The target was a glycosyltransferase family 9 protein from Pseudomonadota.

Target sequence: MKILIIAPSWIGDCIMTQPLLRRLHARHGTGCVIDVFAPAWSQAVFARMPEVNEILPNPFAHGALRLRERWRVGRELGQRGYEQVIVLPGSLKSALIAAATGIKQR

Starting minibinder sequence: MKFKRLSPEELDKFFEVFFEIDEKYDEKFDKAEEEGDEEEQKRILRRILLDLRYAIYEKYGVPEGSRESALAFIEAQPEEKQQAFAQILFGQ

In silico complex, binder last:
């Protein structure tokens, strides 16, 4: 099972993501691969989590709009073979990226 | 009330509205963020949501103010699009 996580914007929420990642590994077993799409300021948090396979750079500045480019990035993420996407932020900007991937959401 | 499941082509056409939204709001939003004007950022985001909601109401016949109809429209759509539509129709 290959899973894409769209990370929260705030570092405190990023830290609280780790229990979810542990549950996903427990549920799907040794074949579970979890990648995290995260902005620069939170990447260090995910780098310390052994549950995370790869950190994909989110290029968008805090507060940036750029909806067309978010759609393009989502399309590119969708080509990486993920079977599931989990969108942790409750925002349109993040939901747009996920929608563009074409990956079923949970 | 029942709504059709939009085809991939119809969904791509709807989301092309983001090109218009970016053209209309990008410069103002970037200026508001650069100046630290949080109230202007919130106002612009609200206008974006209203523009997107109006497009849905007009194109697909979802009655404004009907939570039941909005949910029915969302549930008809592909799973990977449902959260985006929910953020548009119910987001703040």
């Amino acid at each position: 099972m290959k899973i894409l996580i769209i990370a929260p914007s705030w570092i405190g929420d990023c830290i609280m993501t780790q229990p979810l990642l542990r549950r996903l590994h427990a549920r799907h077993g040794t074949g579970c691969v979890i990648d995290v799409f995260a902005p620069a300021w939170s990447q260090a948090v995910f780098a310390r989590m052994p549950e995370v396979n790869e950190i994909l750079p989110n290029p968008f500045a805090h507060g940036a709009l750029r909806l067309r480019e978010r759609w393009r990035v989502g399309r590119e993420l969708g080509q990486r073979g993920y079977e599931q996407v989990i969108v942790l932020p409750g925002s349109l900007k993040s939901a747009l990226i996920a929608a563009a991937t074409g990956i079923k959401q949970r | 009330m029942k709504f059709k499941r939009l085809s991939p082509e119809e969904l791509d056409k709807f989301f092309e509205v983001f090109f218009e939204i970016d053209e209309k709001y990008d410069e103002k939003f970037d200026k508001a963020e650069e100046e630290g004007d949080e109230e202007e950022q919130k106002r612009i985001l609200r206008r974006i949501l209203l523009d997107l909601r109006y497009a849905i109401y007009e194109k697909y016949g979802v009655p404004e103010g009907s939570r039941e109809s909005a949910l029915a429209f969302i549930e008809a759509q592909p799973e990977e699009k449902q959260q985006a539509f929910a953020q548009i129709l119910f987001g703040q």

All structures and effects described here were predicted by computation, and none was measured.

The first candidate, F18W, was predicted to bind worse than the starting design, which served as the initial template. Binder Phe18, in helix 1, had packed against target Leu67 and Leu96. With tryptophan the complex could not be modelled reliably, perhaps because the larger ring did not fit beside these leucines.

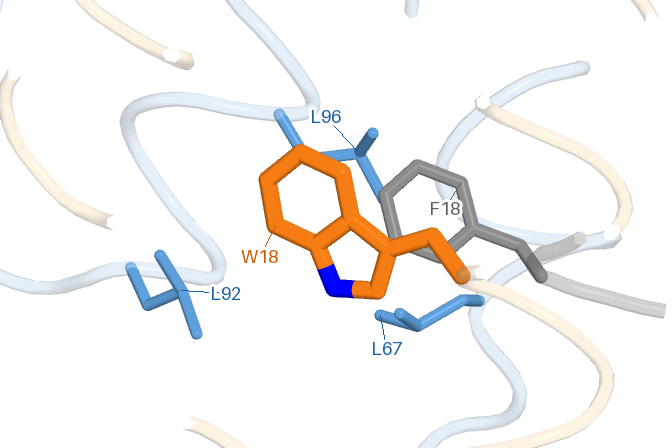
F18W is shown with target Leu67, Leu92 and Leu96, with the old side chain gray, the new one orange and target residues blue. In every panel, a dashed line is a polar contact in that particular model; the text counts only contacts that most of the models share.

After E80K, the binder showed a predicted loss in affinity relative to the template. Its Glu80, in helix 4, had rested against target Gly102 and Ile103, whereas the lysine variant had no dependable placement. A positive charge may have been unwelcome so close to target Lys104.

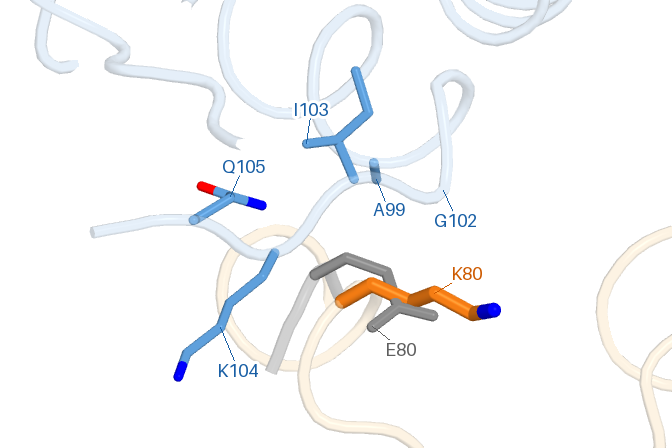
E80K is shown with target Ala99, Gly102, Ile103, Lys104 and Gln105.

In a word, the prediction for D22N+Q87E was worse. Binder Asp22, in helix 1, had packed against target Arg66 and Leu67 and hydrogen-bonded to the backbone of Leu67 and Arg68. Binder Gln87, in helix 4, had lain against target Ser91 and Leu92. The binding mode became uncertain, and the effect of removing one negative charge could not be separated from that of adding the other.

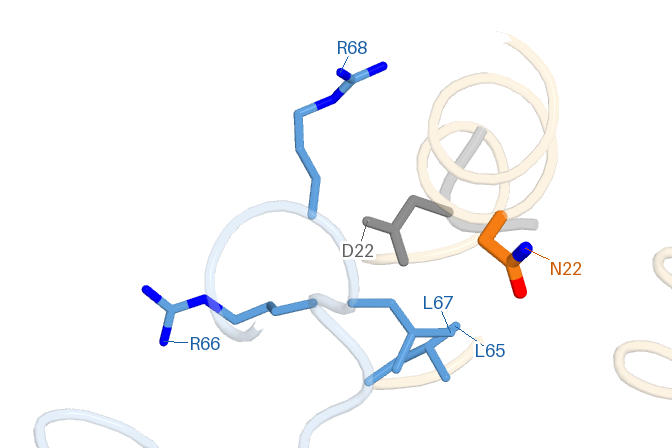
D22N is shown with target Leu65, Arg66, Leu67 and Arg68.

For K81F, the computed call was better, and this candidate became the template. Binder Lys81, in helix 4, had touched target Ala99 and hydrogen-bonded to its backbone. Phenylalanine gave up that bond but packed against both Ala99 and Trp71, suggesting that this nonpolar patch suited an aromatic ring.

Helix 1 contacts also shifted: binder Glu16 gained a salt bridge to target Arg68, and binder Phe19 reached target Leu67 and Trp71. Binder Ile21 and Phe29 lost their packing against target Leu67 and Leu65, respectively, and binder Asp22 lost its bond to the target Arg68 backbone.

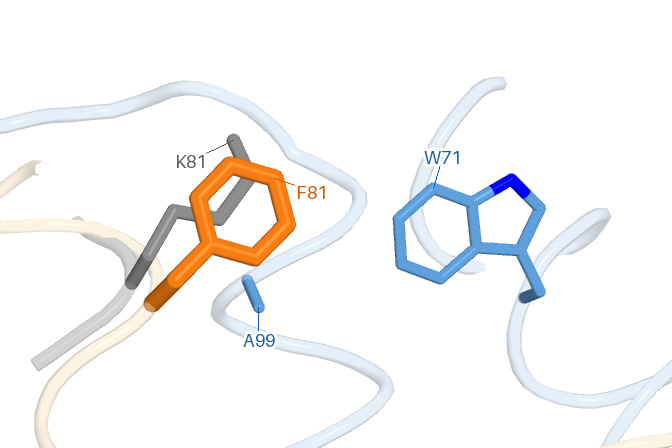
K81F is shown with target Trp71 and Ala99.

After F18W was introduced into the new template, the binder showed a large loss in predicted affinity. Its Phe18 now only grazed target Leu67, yet tryptophan again left the complex poorly defined. The position apparently had little room for extra bulk, even when it contributed little contact.

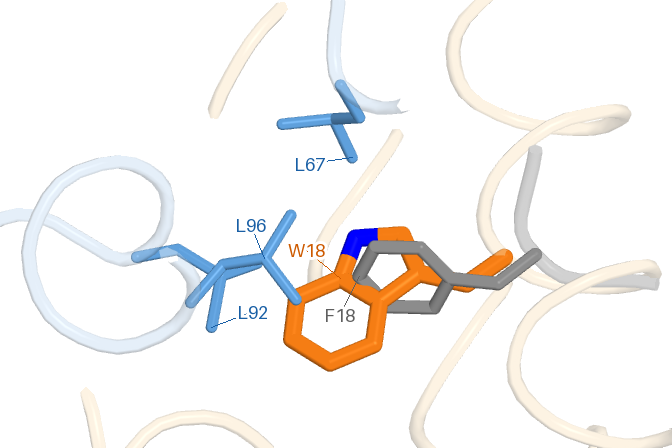
F18W is shown with target Leu67, Leu92 and Leu96.

The one-word summary of I48F was worse predicted binding. Binder Ile48, in helix 2, had packed against Leu65 in a target loop, while phenylalanine contacted target Leu67 instead. Binder Phe29 regained Leu65, but a salt bridge between binder Asp12 and target Arg75 disappeared. The compact aliphatic side chain seemed the better match for the loop.

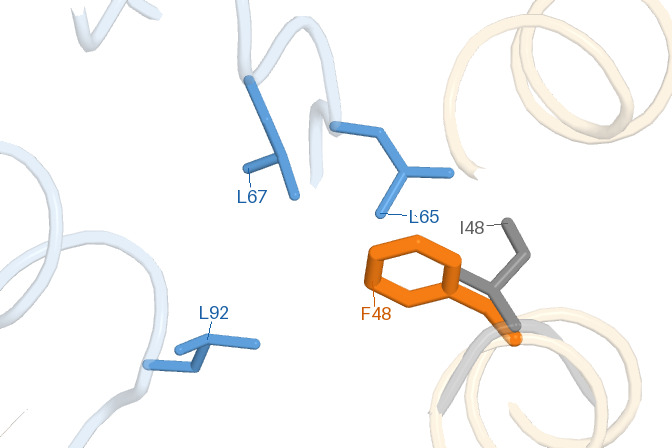
I48F is shown with target Leu65, Leu67 and Leu92.

For F15A+D22S, the computed call was far worse. In binder helix 1, Phe15 had packed against target Trp71 and Leu96, and Asp22 had both touched target Leu67 and bonded to its backbone. No credible complex emerged once both side chains were shortened. Lost hydrophobic surface, a lost polar anchor or both could have been responsible.

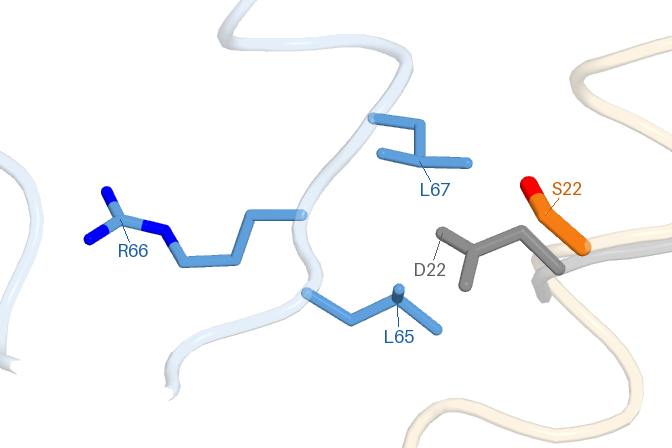
D22S is shown with target Leu65, Arg66 and Leu67.

After Y54T, the binder was expected to lose affinity relative to the template. Neither tyrosine nor threonine at this helix 2 position made lasting contact with the target. Binder Phe29 replaced binder Ile48 against target Leu65, so the effect may have been indirect, through the packing of the binder's own helices.

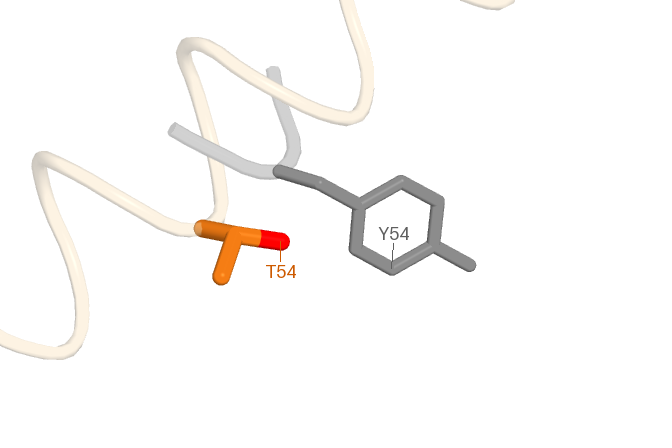
Y54T is shown with no target residue close enough to be drawn.

Put briefly, D22F was predicted to be far worse. Phenylalanine could not reproduce the hydrogen bond from binder Asp22 to the target Leu67 backbone, and the binder had no well-defined position. Together with the asparagine and serine candidates, this isolated mutation suggested a need for a small carboxylate, which readily accepts hydrogen bonds from backbone amides.

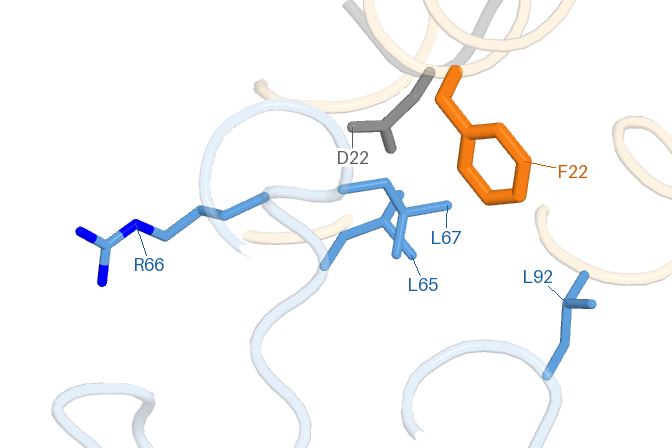
D22F is shown with target Leu65, Arg66, Leu67 and Leu92.

For E20W, the computed call was worse. Binder Glu20, in helix 1, had only brushed target Arg68, and tryptophan made no stable contact. Binder Phe18 and Asp22 gained contacts with Arg68, and binder Phe29 with target Leu65. These apparently did not offset the loss of binder Glu16's salt bridge to Arg68 and of binder Phe19's packing against target Leu67 and Trp71.

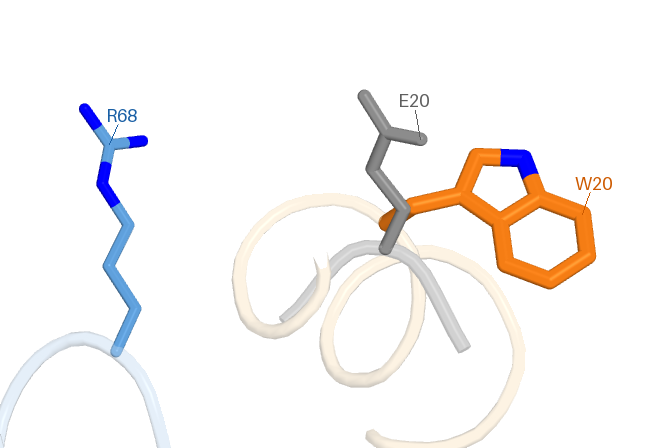
E20W is shown with target Arg68.

After F19W, the modelled affinity fell far below that of the template. Binder Phe19 had lain against target Leu67, Arg68 and Trp71, and the tryptophan variant could not be placed with confidence. Aromatic character alone was evidently insufficient, which pointed to a site selective for size and shape.

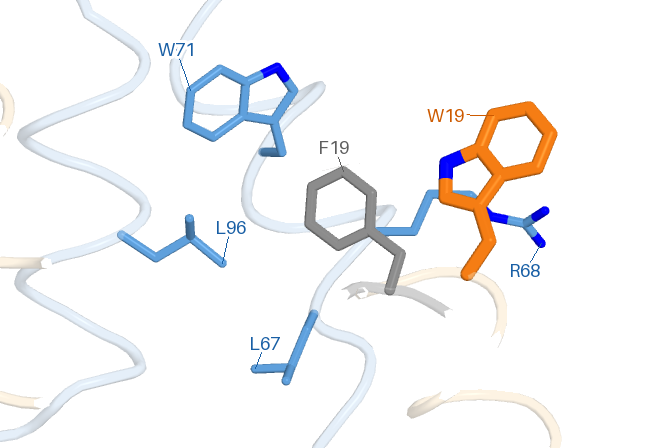
F19W is shown with target Leu67, Arg68, Trp71 and Leu96.

In short, L52R+E80V was predicted to be far worse. Binder Leu52, in helix 2, had made marginal contact with target Leu92. In this template, binder Glu80 formed a salt bridge with target Lys104 and a backbone hydrogen bond with target Arg106. The candidate gave no reliable complex. Losing the acid was a plausible cause, consistent with E80K, but so was placing a charged arginine near a leucine.

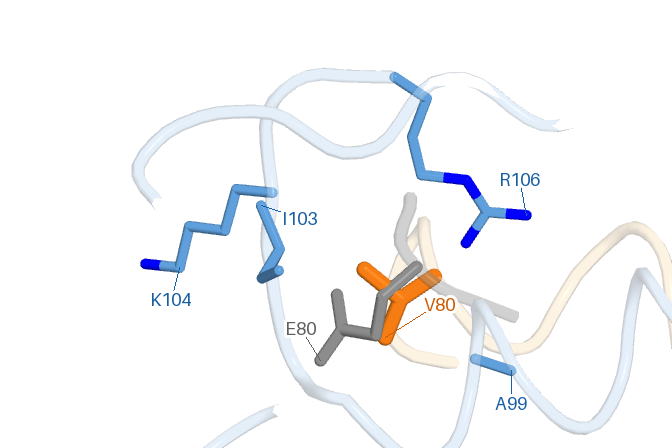
E80V is shown with target Ala99, Ile103, Lys104 and Arg106.

For D30E+L45I, the computed call was far better, and both mutations entered the template. Binder position 30, in helix 1, made no persistent target contact with either acid, and position 45, in helix 2, packed against target Leu65 before and after. The contacts therefore did not explain the gain. Glutamate's greater helix propensity or a closer fit of isoleucine may have helped, but neither was tested alone.

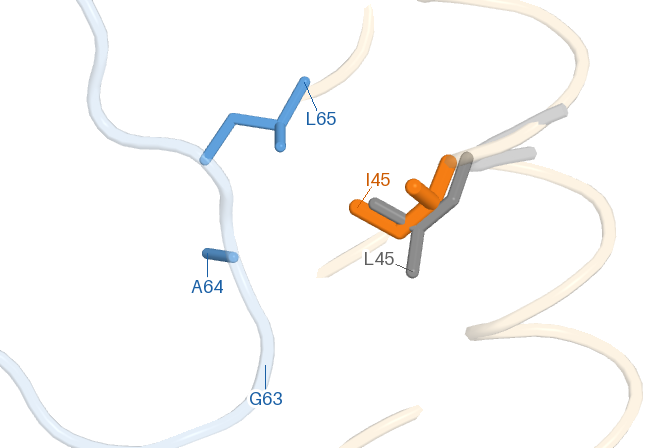
L45I is shown with target Gly63, Ala64 and Leu65.

After F15R+F19Q, the binder showed a steep predicted loss in affinity. Its two phenylalanines had together covered target Leu67, Arg68, Trp71 and Leu96, and the polar replacements left the binding mode unresolved. Charged and amide side chains were probably poor partners for this largely hydrophobic surface, although their separate effects were unknown.

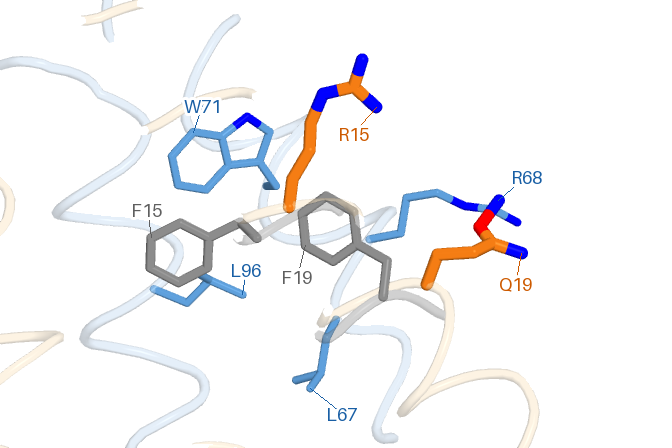
F15R+F19Q is shown with target Leu67, Arg68, Trp71 and Leu96.

Summed up, the prediction for F19M+E23D was far worse, with no trustworthy model of the complex. Methionine remained hydrophobic but lacked the flat ring that binder Phe19 had set against target Leu67, Arg68 and Trp71. Binder Glu23, also in helix 1, had packed against Arg68 and formed a salt bridge with it, which the shorter aspartate may have been unable to maintain. Either mutation could have accounted for the decline.

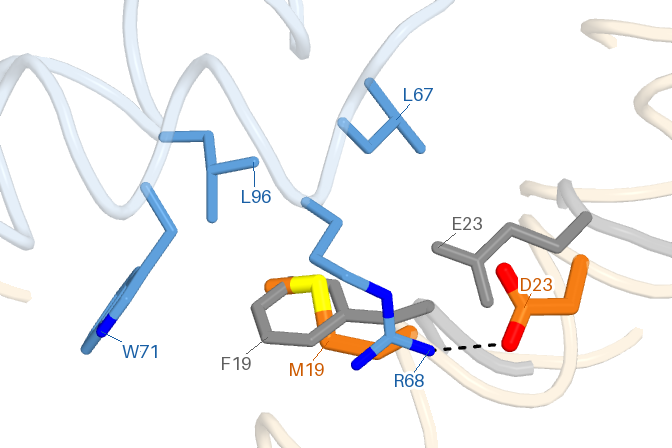
F19M+E23D is shown with target Leu67, Arg68, Trp71 and Leu96.

For F19S, the computed call was far worse. Serine lost the packing against target Leu67 and Trp71 and scarcely reached target Arg68. Binder Phe18 picked up target Leu67, Arg68 and Leu96, but the salt bridges from binder Glu16 and Glu23 to Arg68 vanished, as did the bond from binder Asp22 to the target Arg66 backbone. Phe19 thus appeared to support the surrounding polar contacts as well as its own.

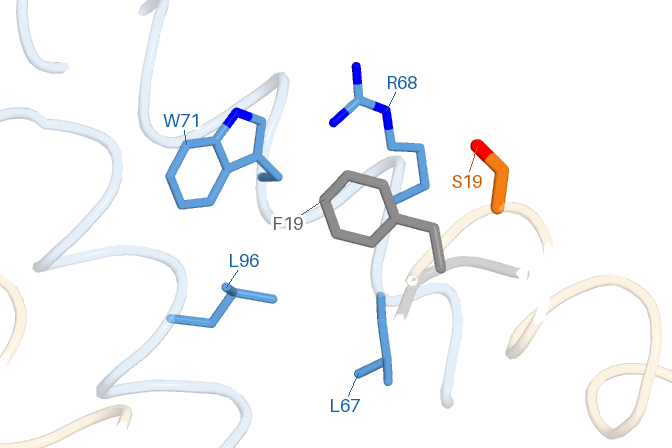
F19S is shown with target Leu67, Arg68, Trp71 and Leu96.

After D12E+A84V, the binder showed a predicted gain in affinity, and this candidate became the template. Binder position 12, in helix 1, kept its salt bridge with target Arg75. In binder helix 4, Ala84 had touched target Ala95, and valine extended this packing to Leu96. Better filling of a nonpolar gap was a reasonable explanation, but the gain could not be assigned to either mutation.

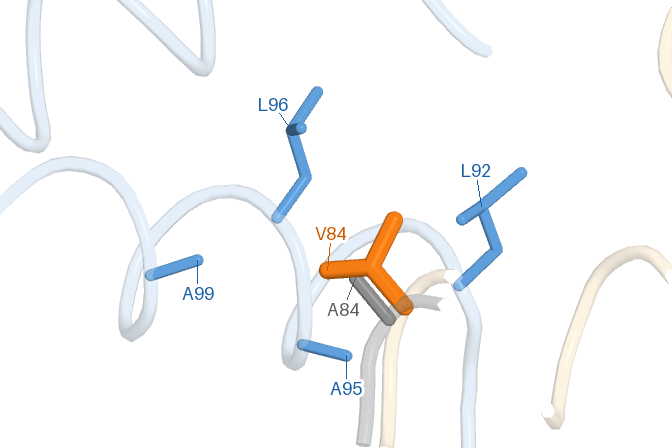
A84V is shown with target Leu92, Ala95, Leu96 and Ala99.

In brief, F19V+F81W was predicted to be far worse. Binder Phe19 had packed against target Leu67, Arg68 and Trp71, and binder Phe81 against target Trp71 and Ala99. Shrinking one and enlarging the other left no convincing complex. The result agreed with the other replacements of Phe19, so it did not establish whether position 81 could accept tryptophan.

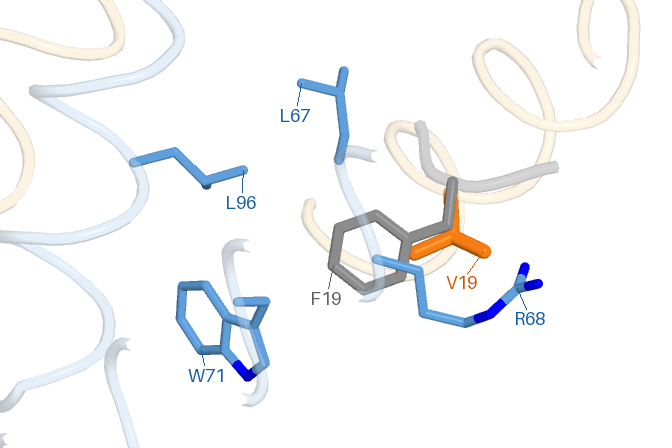
F19V is shown with target Leu67, Arg68, Trp71 and Leu96.

For F14L, the computed call was better, and the mutation was retained. Neither residue at this helix 1 position contacted the target consistently, and binder Val84 lost its packing against target Leu96. The contacts offered no explanation for the improvement, which may have arisen within the binder.

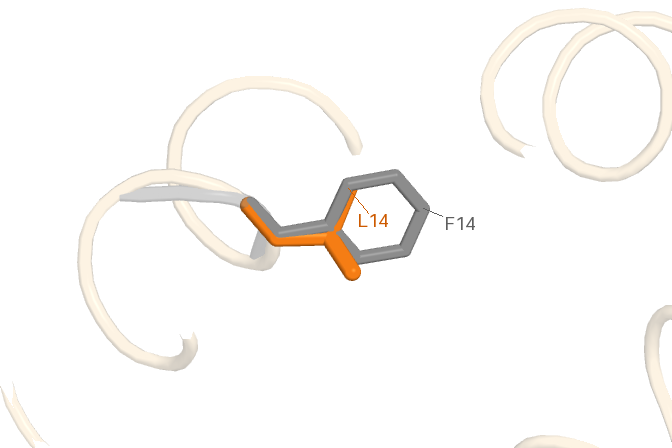
F14L is shown with no target residue close enough to be drawn.

The best design was this last candidate, carrying D12E+F14L+D30E+L45I+K81F+A84V. It was predicted to bind far better than the starting design, and its interface was modelled with confidence.

Final sequence: MKFKRLSPEELEKLFEVFFEIDEKYDEKFEKAEEEGDEEEQKRIIRRILLDLRYAIYEKYGVPEGSRESALAFIEAQPEEFQQVFAQILFGQ

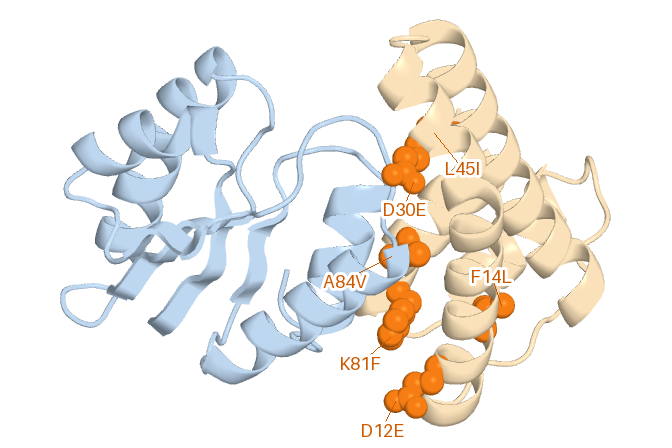
The whole final complex is shown with the target pale blue, the binder pale orange and the side chains that differ from the start as orange spheres.

Overall, the predictions favored phenylalanine at binder positions 15, 19 and 81, around target Trp71 and nearby Leu67, Leu96 and Ala99. The evidence was strongest for Phe19, where every replacement fared far worse. Aliphatic binder residues completed the hydrophobic surface, with Ile45 and Ile48 on target Leu65, Val84 on Ala95 and Ile88 on Leu92. Binder Phe29 lay against target Gly63 and Ala64, while binder Gln83 and Gln87 bordered target Ala95, Ser91 and Leu92.

The favored polar anchors were acidic: binder Asp22 against the backbone of target Arg66 and Leu67, binder Glu16 and Glu23 paired with target Arg68, and binder Glu80 at the target loop carrying Lys104 and Arg106. The predictions argued against tryptophan at binder positions 18, 19 and 20, phenylalanine at 22 or 48, lysine at 80, threonine at 54, and small or polar replacements for the helix 1 phenylalanines facing target Trp71.